The target is a nucleotidyltransferase domain-containing protein from Actinomycetes.

Target sequence: MREIVDATYGPVPVLREQFDGVEGIERVLIYGSWAARRAGEAGEFPNDIDVLVLGSAPRRVLVAIASEVGERLDVPVNVTRLSIEEWETDDPTPFVATLRSRPSFDVMTGNLHV

Starting minibinder sequence: MRREELEEILRDLEGLLRGAEAMDRALDRVDRELEERGMFDEEVEIAVMSSPATRFRIARAIRRLRRIIEEMQ

Backbone model:
């Protein structure tokens, strides 16, 4: 039962559906506590969903998706946009450095980075 | 806490939500202007991208408070 609910009503299928086909998106990652729990780290149940969108999709498109996903899942959805260059730089901001060092889940490929 | 005090807080939250929605509409106009000119403003980016979660939290607080007040009847 839990596996069926997770596959059907979890955040990944909803995010994948909403971001699919959007021009300018290179990758969509879930990070933060949700990804940490998926990676097996102990902690509190996630109370929001942290999403990183890599690419050049317009802000208005991304916020509309965040609103729709949050409404469907009844949780706050925090979206951050970065270019691929900003993500891959050898001189990252503290935010990027931390995020690259922590678990993240690629919504489109299904790969979990630990 | 008295019902009247909760109703005052509810009215404040409702005002905050209306303000946030109006701000989003204004930011949408600014965002489109910047895009047309090929310009970037970091504070506009932060404000626009944080809006969905902010509005959701205010709306959720309103829904919860209405339920509490309703149960006091």
């Amino acid at each position: 039962m839990r596996e069926i609910v997770d596959a059907t009503y979890g955040p990944v299928p909803v995010l994948r559906e909403q971001f699919d086909g959007v021009e300018g998106i290179e990758r969509v990652l879930i990070y933060g506590s949700w990804a940490a729990r998926r990676a097996g780290e102990a902690g509190e149940f996630p109370n929001d969903i942290d999403v990183l969108v890599l690419g050049s999709a317009p802000r208005r498109v991304l916020v509309a998706i965040a609103s729709e996903v949050g409404e469907r899942l009844d949780v706050p959805v925090n979206v951050t946009r970065l270019s691929i260059e900003e993500w891959e730089t050898d001189d990252p901001t503290p935010f990027v450095a931390t995020l690259r060092s922590r678990p993240s889940f690629d919504v489109m490929t299904g790969n979990l980075h630990v | 806490m008295r019902r009247e005090e909760l109703e005052e807080i509810l009215r404040d939250l409702e005002g905050l939500l209306r303000g946030a929605e109006a701000m989003d509409r204004a930011l949408d106009r600014v965002d489109r202007e910047l895009e047309e000119r090929g310009m970037f403003d970091e504070e506009v980016e932060i404000a626009v991208m944080s809006s969905p979660a902010t509005r959701f939290r205010i709306a959720r607080a309103i829904r919860r408070l209405r339920r509490i007040i309703e149960e006091m009847q």

All structures and binding effects described here are computed, and none has been measured.

The first mutant changes the binder from D to E at position 28, in helix 1, and from F to E at position 40, in the loop. D28 lies against target R60 and forms a salt bridge with it, while F40 grazes target R59. Predicted binding is improved, and this mutant becomes the baseline. E40 forms a salt bridge with R59, but E28 has no steady contact. Binder E45 also loses its bridge to target R81, and binder V48 leaves R59. The new charge pair may outweigh these losses, though neither mutation is tested alone.

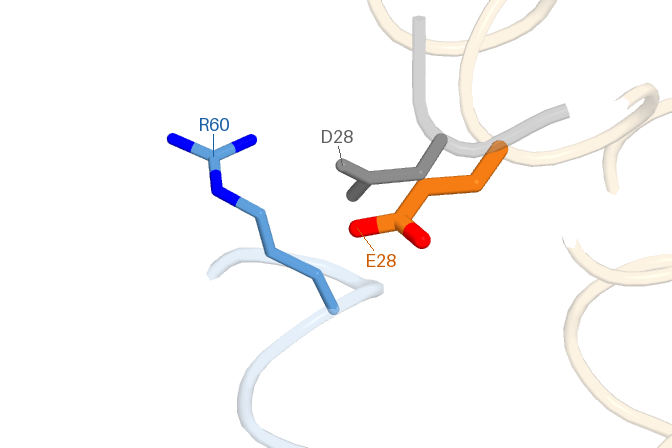
D to E at position 28 near target R60, with the old side chain gray, the new one orange and the target blue. Each close-up shows one of several predicted models, with close polar atoms joined by dashes; the description keeps to bonds found in a majority of the models.

In helix 2, P to M at position 52 is paired with F to V at position 56. P52 rests on the target's helical residues V63, A66 and S67, and F56 covers target G70, D74, V75 and P76. Predicted affinity is far lower. The binder cannot be placed with confidence, perhaps because two neighboring packing sites change shape at once.

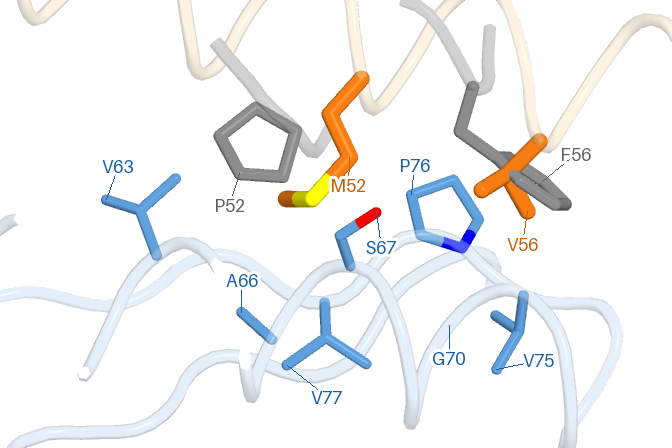
P to M at position 52 and F to V at position 56, with target V63, A66, S67, G70, V75 and P76.

The next mutant combines D to L at position 31, in helix 1, with M to V at position 49, in helix 2. D31 pairs with target R59, and M49 packs against target R59, L62 and V79. It is far inferior to the baseline by the score. No reliable pose emerges. Losing the acid, shortening the hydrophobic side chain, or both could be responsible.

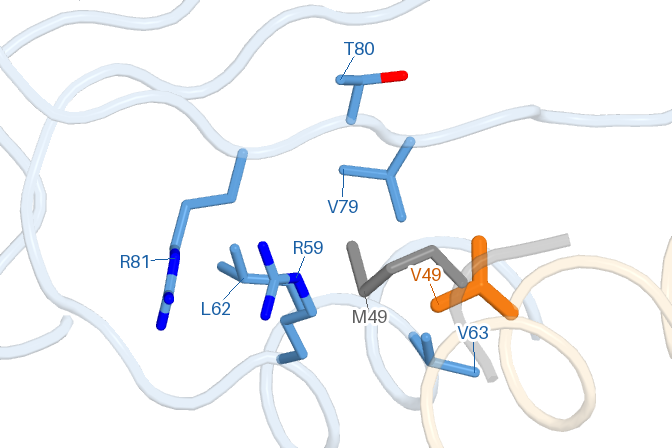
M to V at position 49, among target R59, L62, V63, V79, T80 and R81.

E to A at position 40 and E to P at position 45 alter the loop and helix 2. Both glutamates form salt bridges with target R59, and E45 also packs against it. The combination is predicted to be severely damaging. The binding geometry is uncertain, but both mutations remove negative charge, and proline, lacking a backbone amide hydrogen, may also disturb the helix.

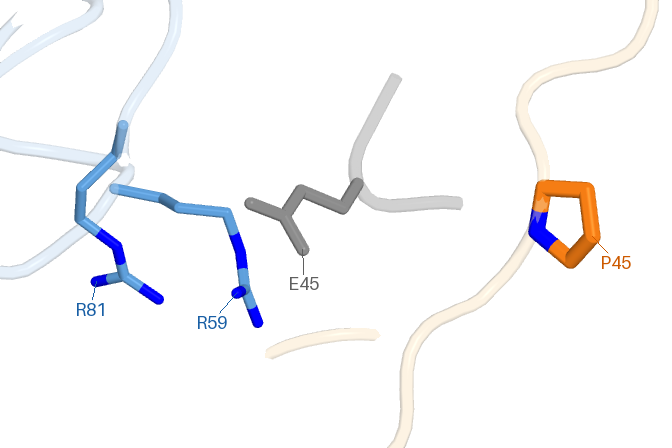
E to P at position 45, overlaid on the baseline pose with target R59 and R81.

A to L at position 53 replaces a helix 2 residue that only brushes target P76, V77 and N78. Predicted binding is reduced. L53 packs against P76 and N78, while binder M49 trades target L62 for V63 and T80. Binder P52 loses target A66, and binder E40 its bridge to R59. The larger side chain seems to gain its contacts by shifting the surrounding interface.

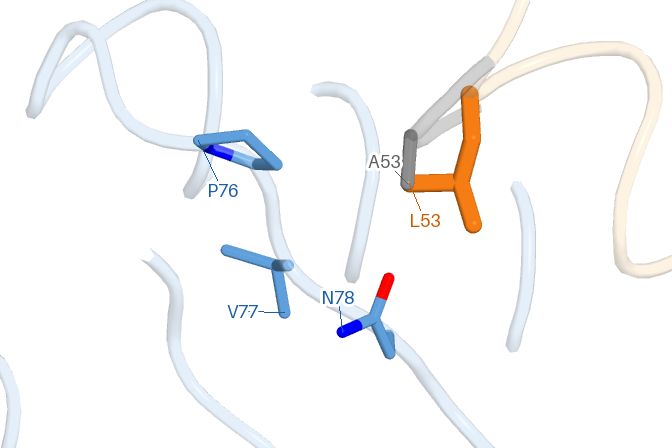
A to L at position 53, beside target P76, V77 and N78.

Another mutant carries D to K at position 31 and R to S at position 55, in helix 2. D31 is a charge partner of target R59, and R55 lightly touches target S67. Predicted affinity is much lower than for the baseline. There is no dependable model of the complex. Lysine could be repelled by R59, although a cost from losing R55 cannot be excluded.

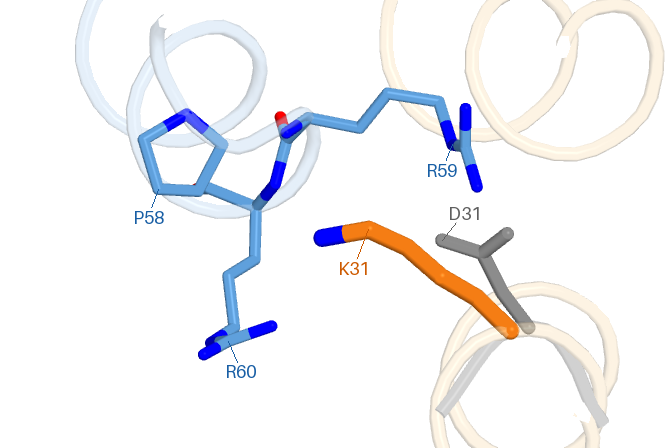
D to K at position 31, overlaid on the baseline pose with target P58, R59 and R60.

E to Y at position 45 comes with F to I at position 56. E45 packs and pairs with target R59, while F56 lies over target G70 and the D74 to P76 loop. By the score, this mutant is greatly inferior. Y45 keeps the packing but not the salt bridge, and I56 touches target G70, E71, V75 and P76. Binder A53 and R60 gain contact with target P76 and D74, respectively. The lost charge pair is a plausible cause, but its effect is not separated from that of the lost phenyl ring.

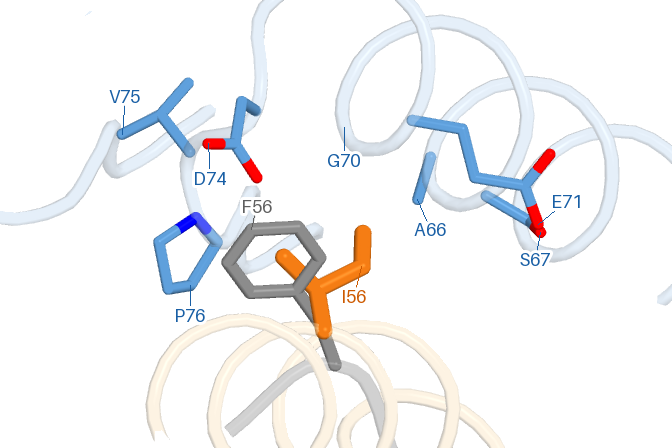
F to I at position 56, with target G70, E71, D74, V75 and P76.

D to R at position 31 and M to E at position 49 replace an acid paired with target R59 and a methionine lying against target R59, L62 and V79. Predicted binding is sharply reduced. No convincing placement is found. Arginine may repel R59, and a carboxylate is probably a poor match for the nonpolar L62 and V79.

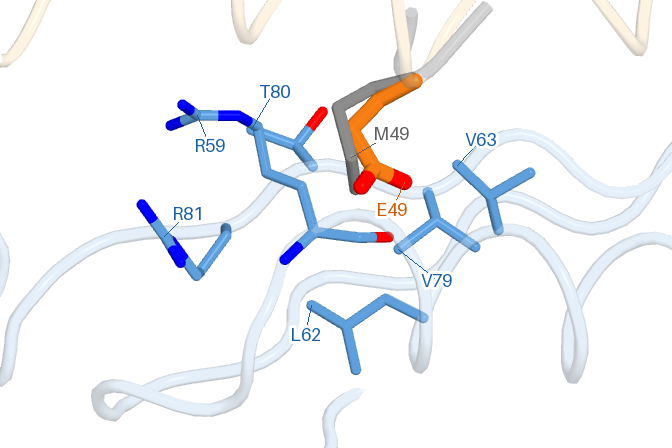
M to E at position 49, overlaid on the baseline pose with target R59, L62, V63 and V79.

E to H at position 35, in helix 1, is joined by R to E at position 57, in helix 2. E35 skims target R60, whereas R57 forms a salt bridge with target D48 and leans on P76. These mutations are predicted to be highly damaging. The pose is unresolved. Repulsion between E57 and D48 is a reasonable explanation, with the histidine's share unknown.

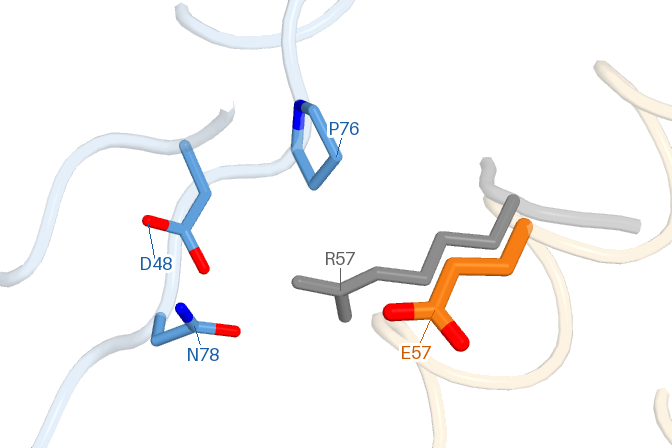
R to E at position 57, overlaid on the baseline pose with target D48, P76 and N78.

The next mutant has P to H at position 52 and F to Y at position 56. In the baseline, P52 meets target V63, A66 and S67, and F56 meets G70 and D74 to P76. Predicted affinity is far lower. The complex cannot be modelled with confidence. Histidine may be too large or polar for the proline's site, or the tyrosine hydroxyl may be hard to accommodate.

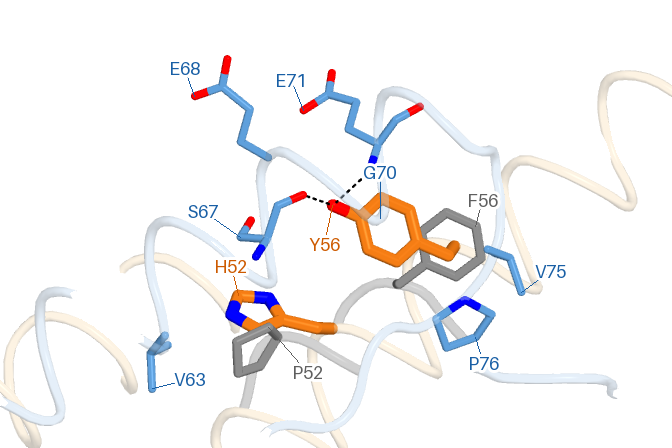
P to H at position 52 and F to Y at position 56, with target V63, S67, G70, E71, V75 and P76.

F to V at position 56 is now made alone, replacing the ring that covers target G70, D74, V75 and P76. Predicted binding is essentially unchanged, and the baseline keeps F56. V56 still reaches G70, V75 and P76, while binder A53 and R60 pick up P76 and D74, respectively. Binder E40 loses its bridge to target R59, and binder R32 is no longer near the like-charged target R60. A smaller hydrophobic residue apparently can suffice. This suggests that P to M at position 52, alone or together with the valine, caused the earlier loss.

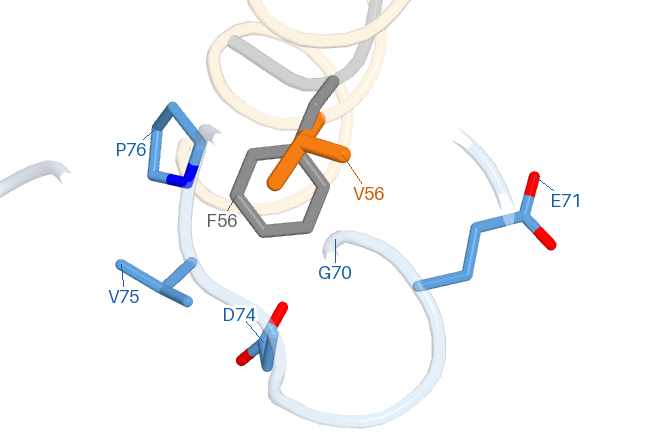
F to V at position 56, with target G70, E71, D74, V75 and P76.

R to E at position 60 reverses the charge of a residue in binder helix 2 that rests against target P76. The mutant is far inferior by the score. E60 makes no lasting contact, and binder M49 adds target T80. Lost packing on P76 probably contributes, and an acid may be unfavorable near a target loop that carries D74.

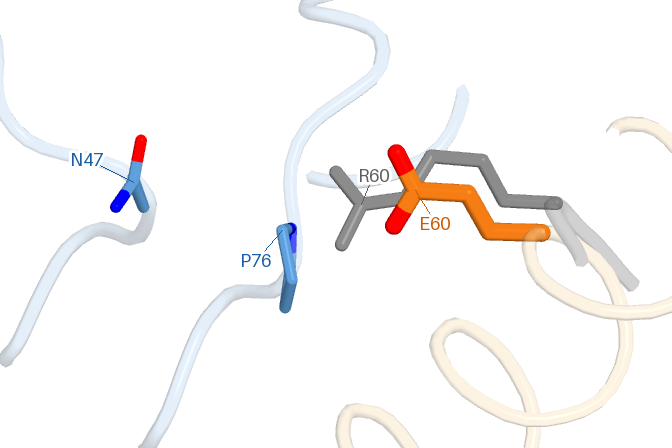
R to E at binder position 60, near target N47 and P76.

E to Q at position 28 and R to N at position 29 put neutral amides at helix 1 sites with no steady target contact. Predicted affinity is higher, and both mutations enter the baseline. Q28 only grazes target R60 and V63, and N29 has no regular partner. Binder R32 no longer sits close to target R60, and binder E40 loses its bridge to R59. Less repulsion may help, but the contacts do not clearly explain the gain.

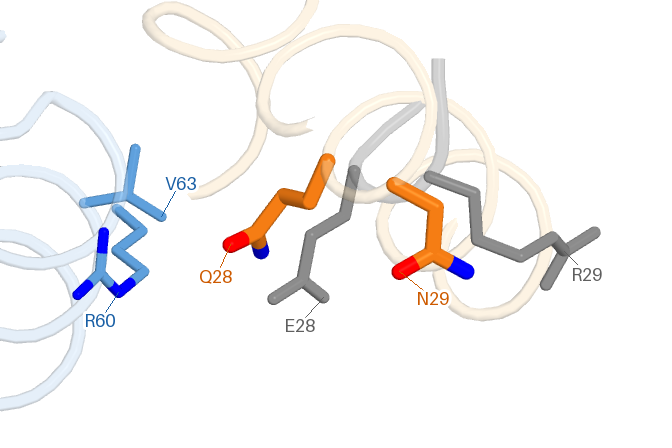
E to Q at position 28 and R to N at position 29, with target R60 and V63.

R to E at position 32 reverses another helix 1 charge, at a residue with no stable target contact in the new baseline. The mutation is predicted to be advantageous and is carried forward. E32 packs against target R60 and forms a salt bridge with it. Binder Q28 and N29 now hydrogen-bond to the same arginine, and Q28 also packs against it. The acid likely holds the guanidinium group where the neighboring amides can reach it.

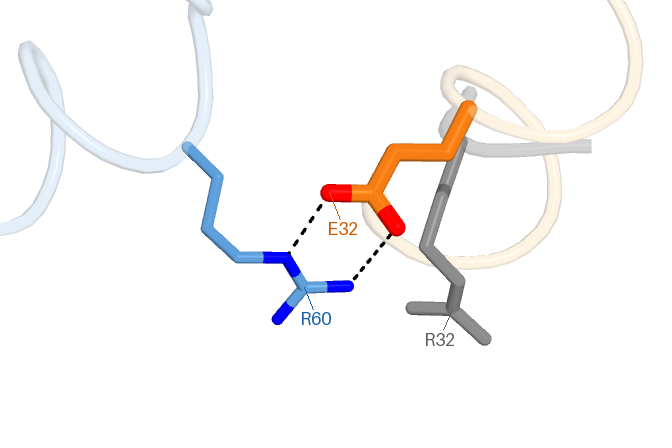
R to E at position 32, beside target R60.

R to E at position 25, in helix 1, is combined with A to K at position 53. R25 has no steady partner, and A53 sits at the edge of target P76, V77 and N78. Predicted binding is greatly reduced. E25 pairs with target R60, and K53 pairs with target D48 and touches P76, but binder R57 loses both D48 and P76. Lysine appears to displace R57, so new salt bridges need not bring a net gain. The effect of E25 is not isolated.

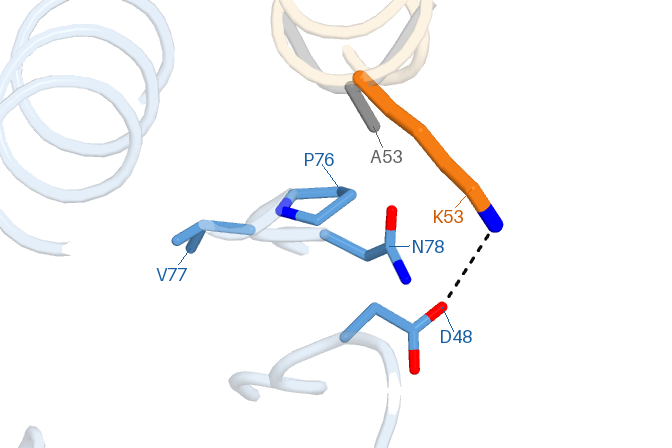
A to K at position 53, with target D48, P76, V77 and N78.

A further mutant has F to A at position 56, where the ring contacts target G70, D74, V75 and P76. Its predicted affinity is much lower. A56 retains only P76, and binder Q28 and N29 lose their hold on target R60. Since valine is tolerated in an earlier baseline, the site seems to need some hydrophobic bulk, though not necessarily an aromatic ring.

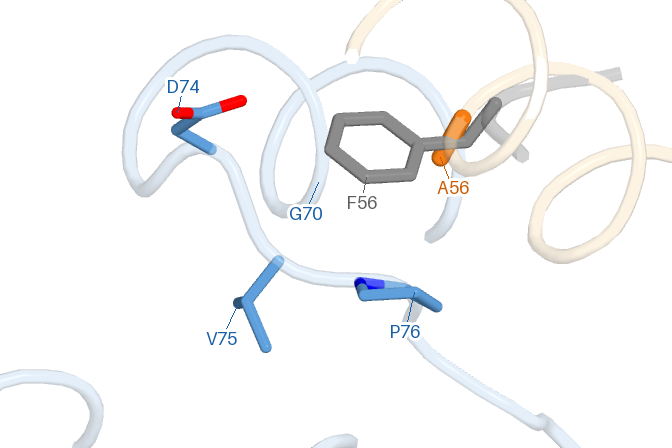
F to A at position 56, with target G70, D74, V75 and P76.

E to D at position 43 and E to P at position 45 both fall early in helix 2. E43 has no persistent contact, while E45 lies along target R59 in a salt bridge. The pair is predicted to be strongly damaging. As with the other mutant containing P45, no trustworthy pose results. Proline is the likelier cause, through lost charge or a distorted backbone, but it is never tested alone.

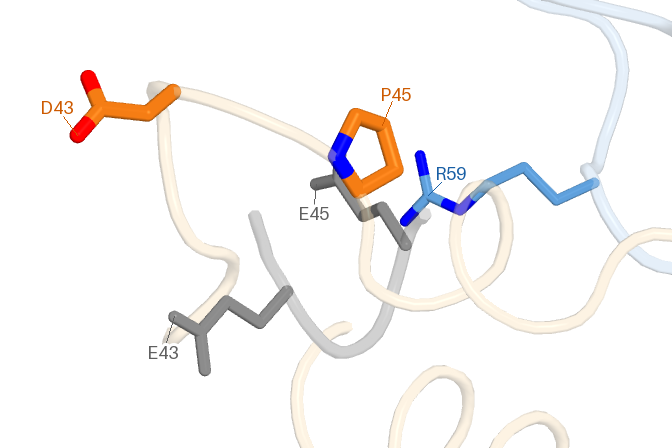
E to D at position 43 and E to P at position 45, overlaid on the baseline pose with target R59.

A to K at position 53 is paired with R to M at position 55. A53 lightly contacts target P76 to N78, and in this baseline R55 hydrogen-bonds to target S67. The mutant is far inferior by the score. The binder adopts a different pose, with K53 against target L73 and D74 and M55 against target F45. Crowding at position 53 would fit the other mutants that enlarge it, though the lost hydrogen bond may also matter.

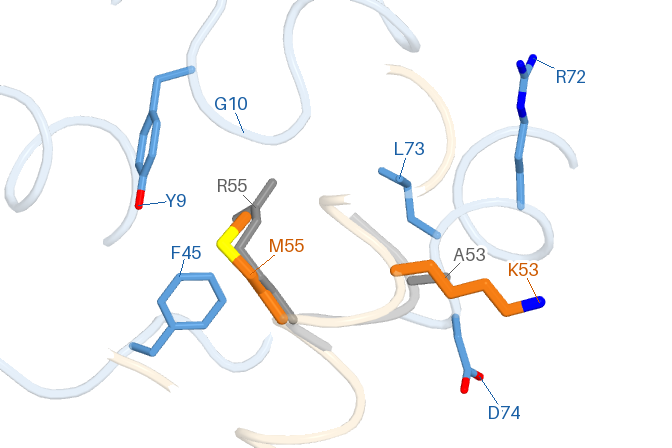
A to K at position 53 and R to M at position 55, with the baseline binder overlaid on the new pose near target F45, L73 and D74.

The best design is the baseline established by R to E at position 32. Relative to the start, it also carries D to Q at position 28, R to N at position 29 and F to E at position 40. It is far superior to the starting design by the score, and its interface is predicted with confidence.

Final sequence: MRREELEEILRDLEGLLRGAEAMDRALQNVDEELEERGMEDEEVEIAVMSSPATRFRIARAIRRLRRIIEEMQ

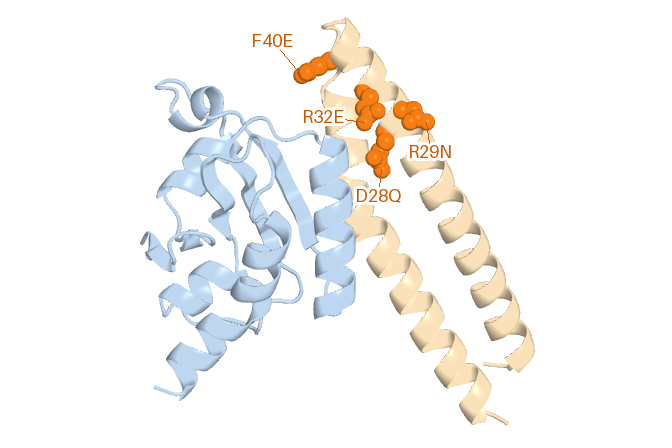
The final complex, with the target pale blue, the binder pale orange and side chains that differ from the start as orange spheres.

The predictions favor a binder that meets target R59 and R60 with acids and amides. Binder D31, E35 and E45 form salt bridges with R59, while E32, Q28 and N29 gather around target R60. Of the retained mutations, only the acid at position 32 is shown to help as a single change, and E40 makes no steady contact in the final model.

Along helix 2, the favored design places hydrophobic M49 against target R59, L62, V79 and T80, and compact P52 against V63, A66 and S67. It keeps position 53 small and covers target G70, V75 and P76 with a hydrophobic residue at position 56, where phenylalanine and valine fare alike when compared. Binder arginines complete the interface: R55 meets target S67, R57 meets D48 and P76, R60 meets P76, and R63, which is never varied, pairs with D74.

Single mutations argue against leucine at binder position 53, alanine at 56 and glutamate at 60. With less certainty, because the mutations come in pairs, the predictions also disfavor removing the acids at 31 and 45, replacing M49, P52 or R55, placing lysine at 53, and reversing the charge at 57.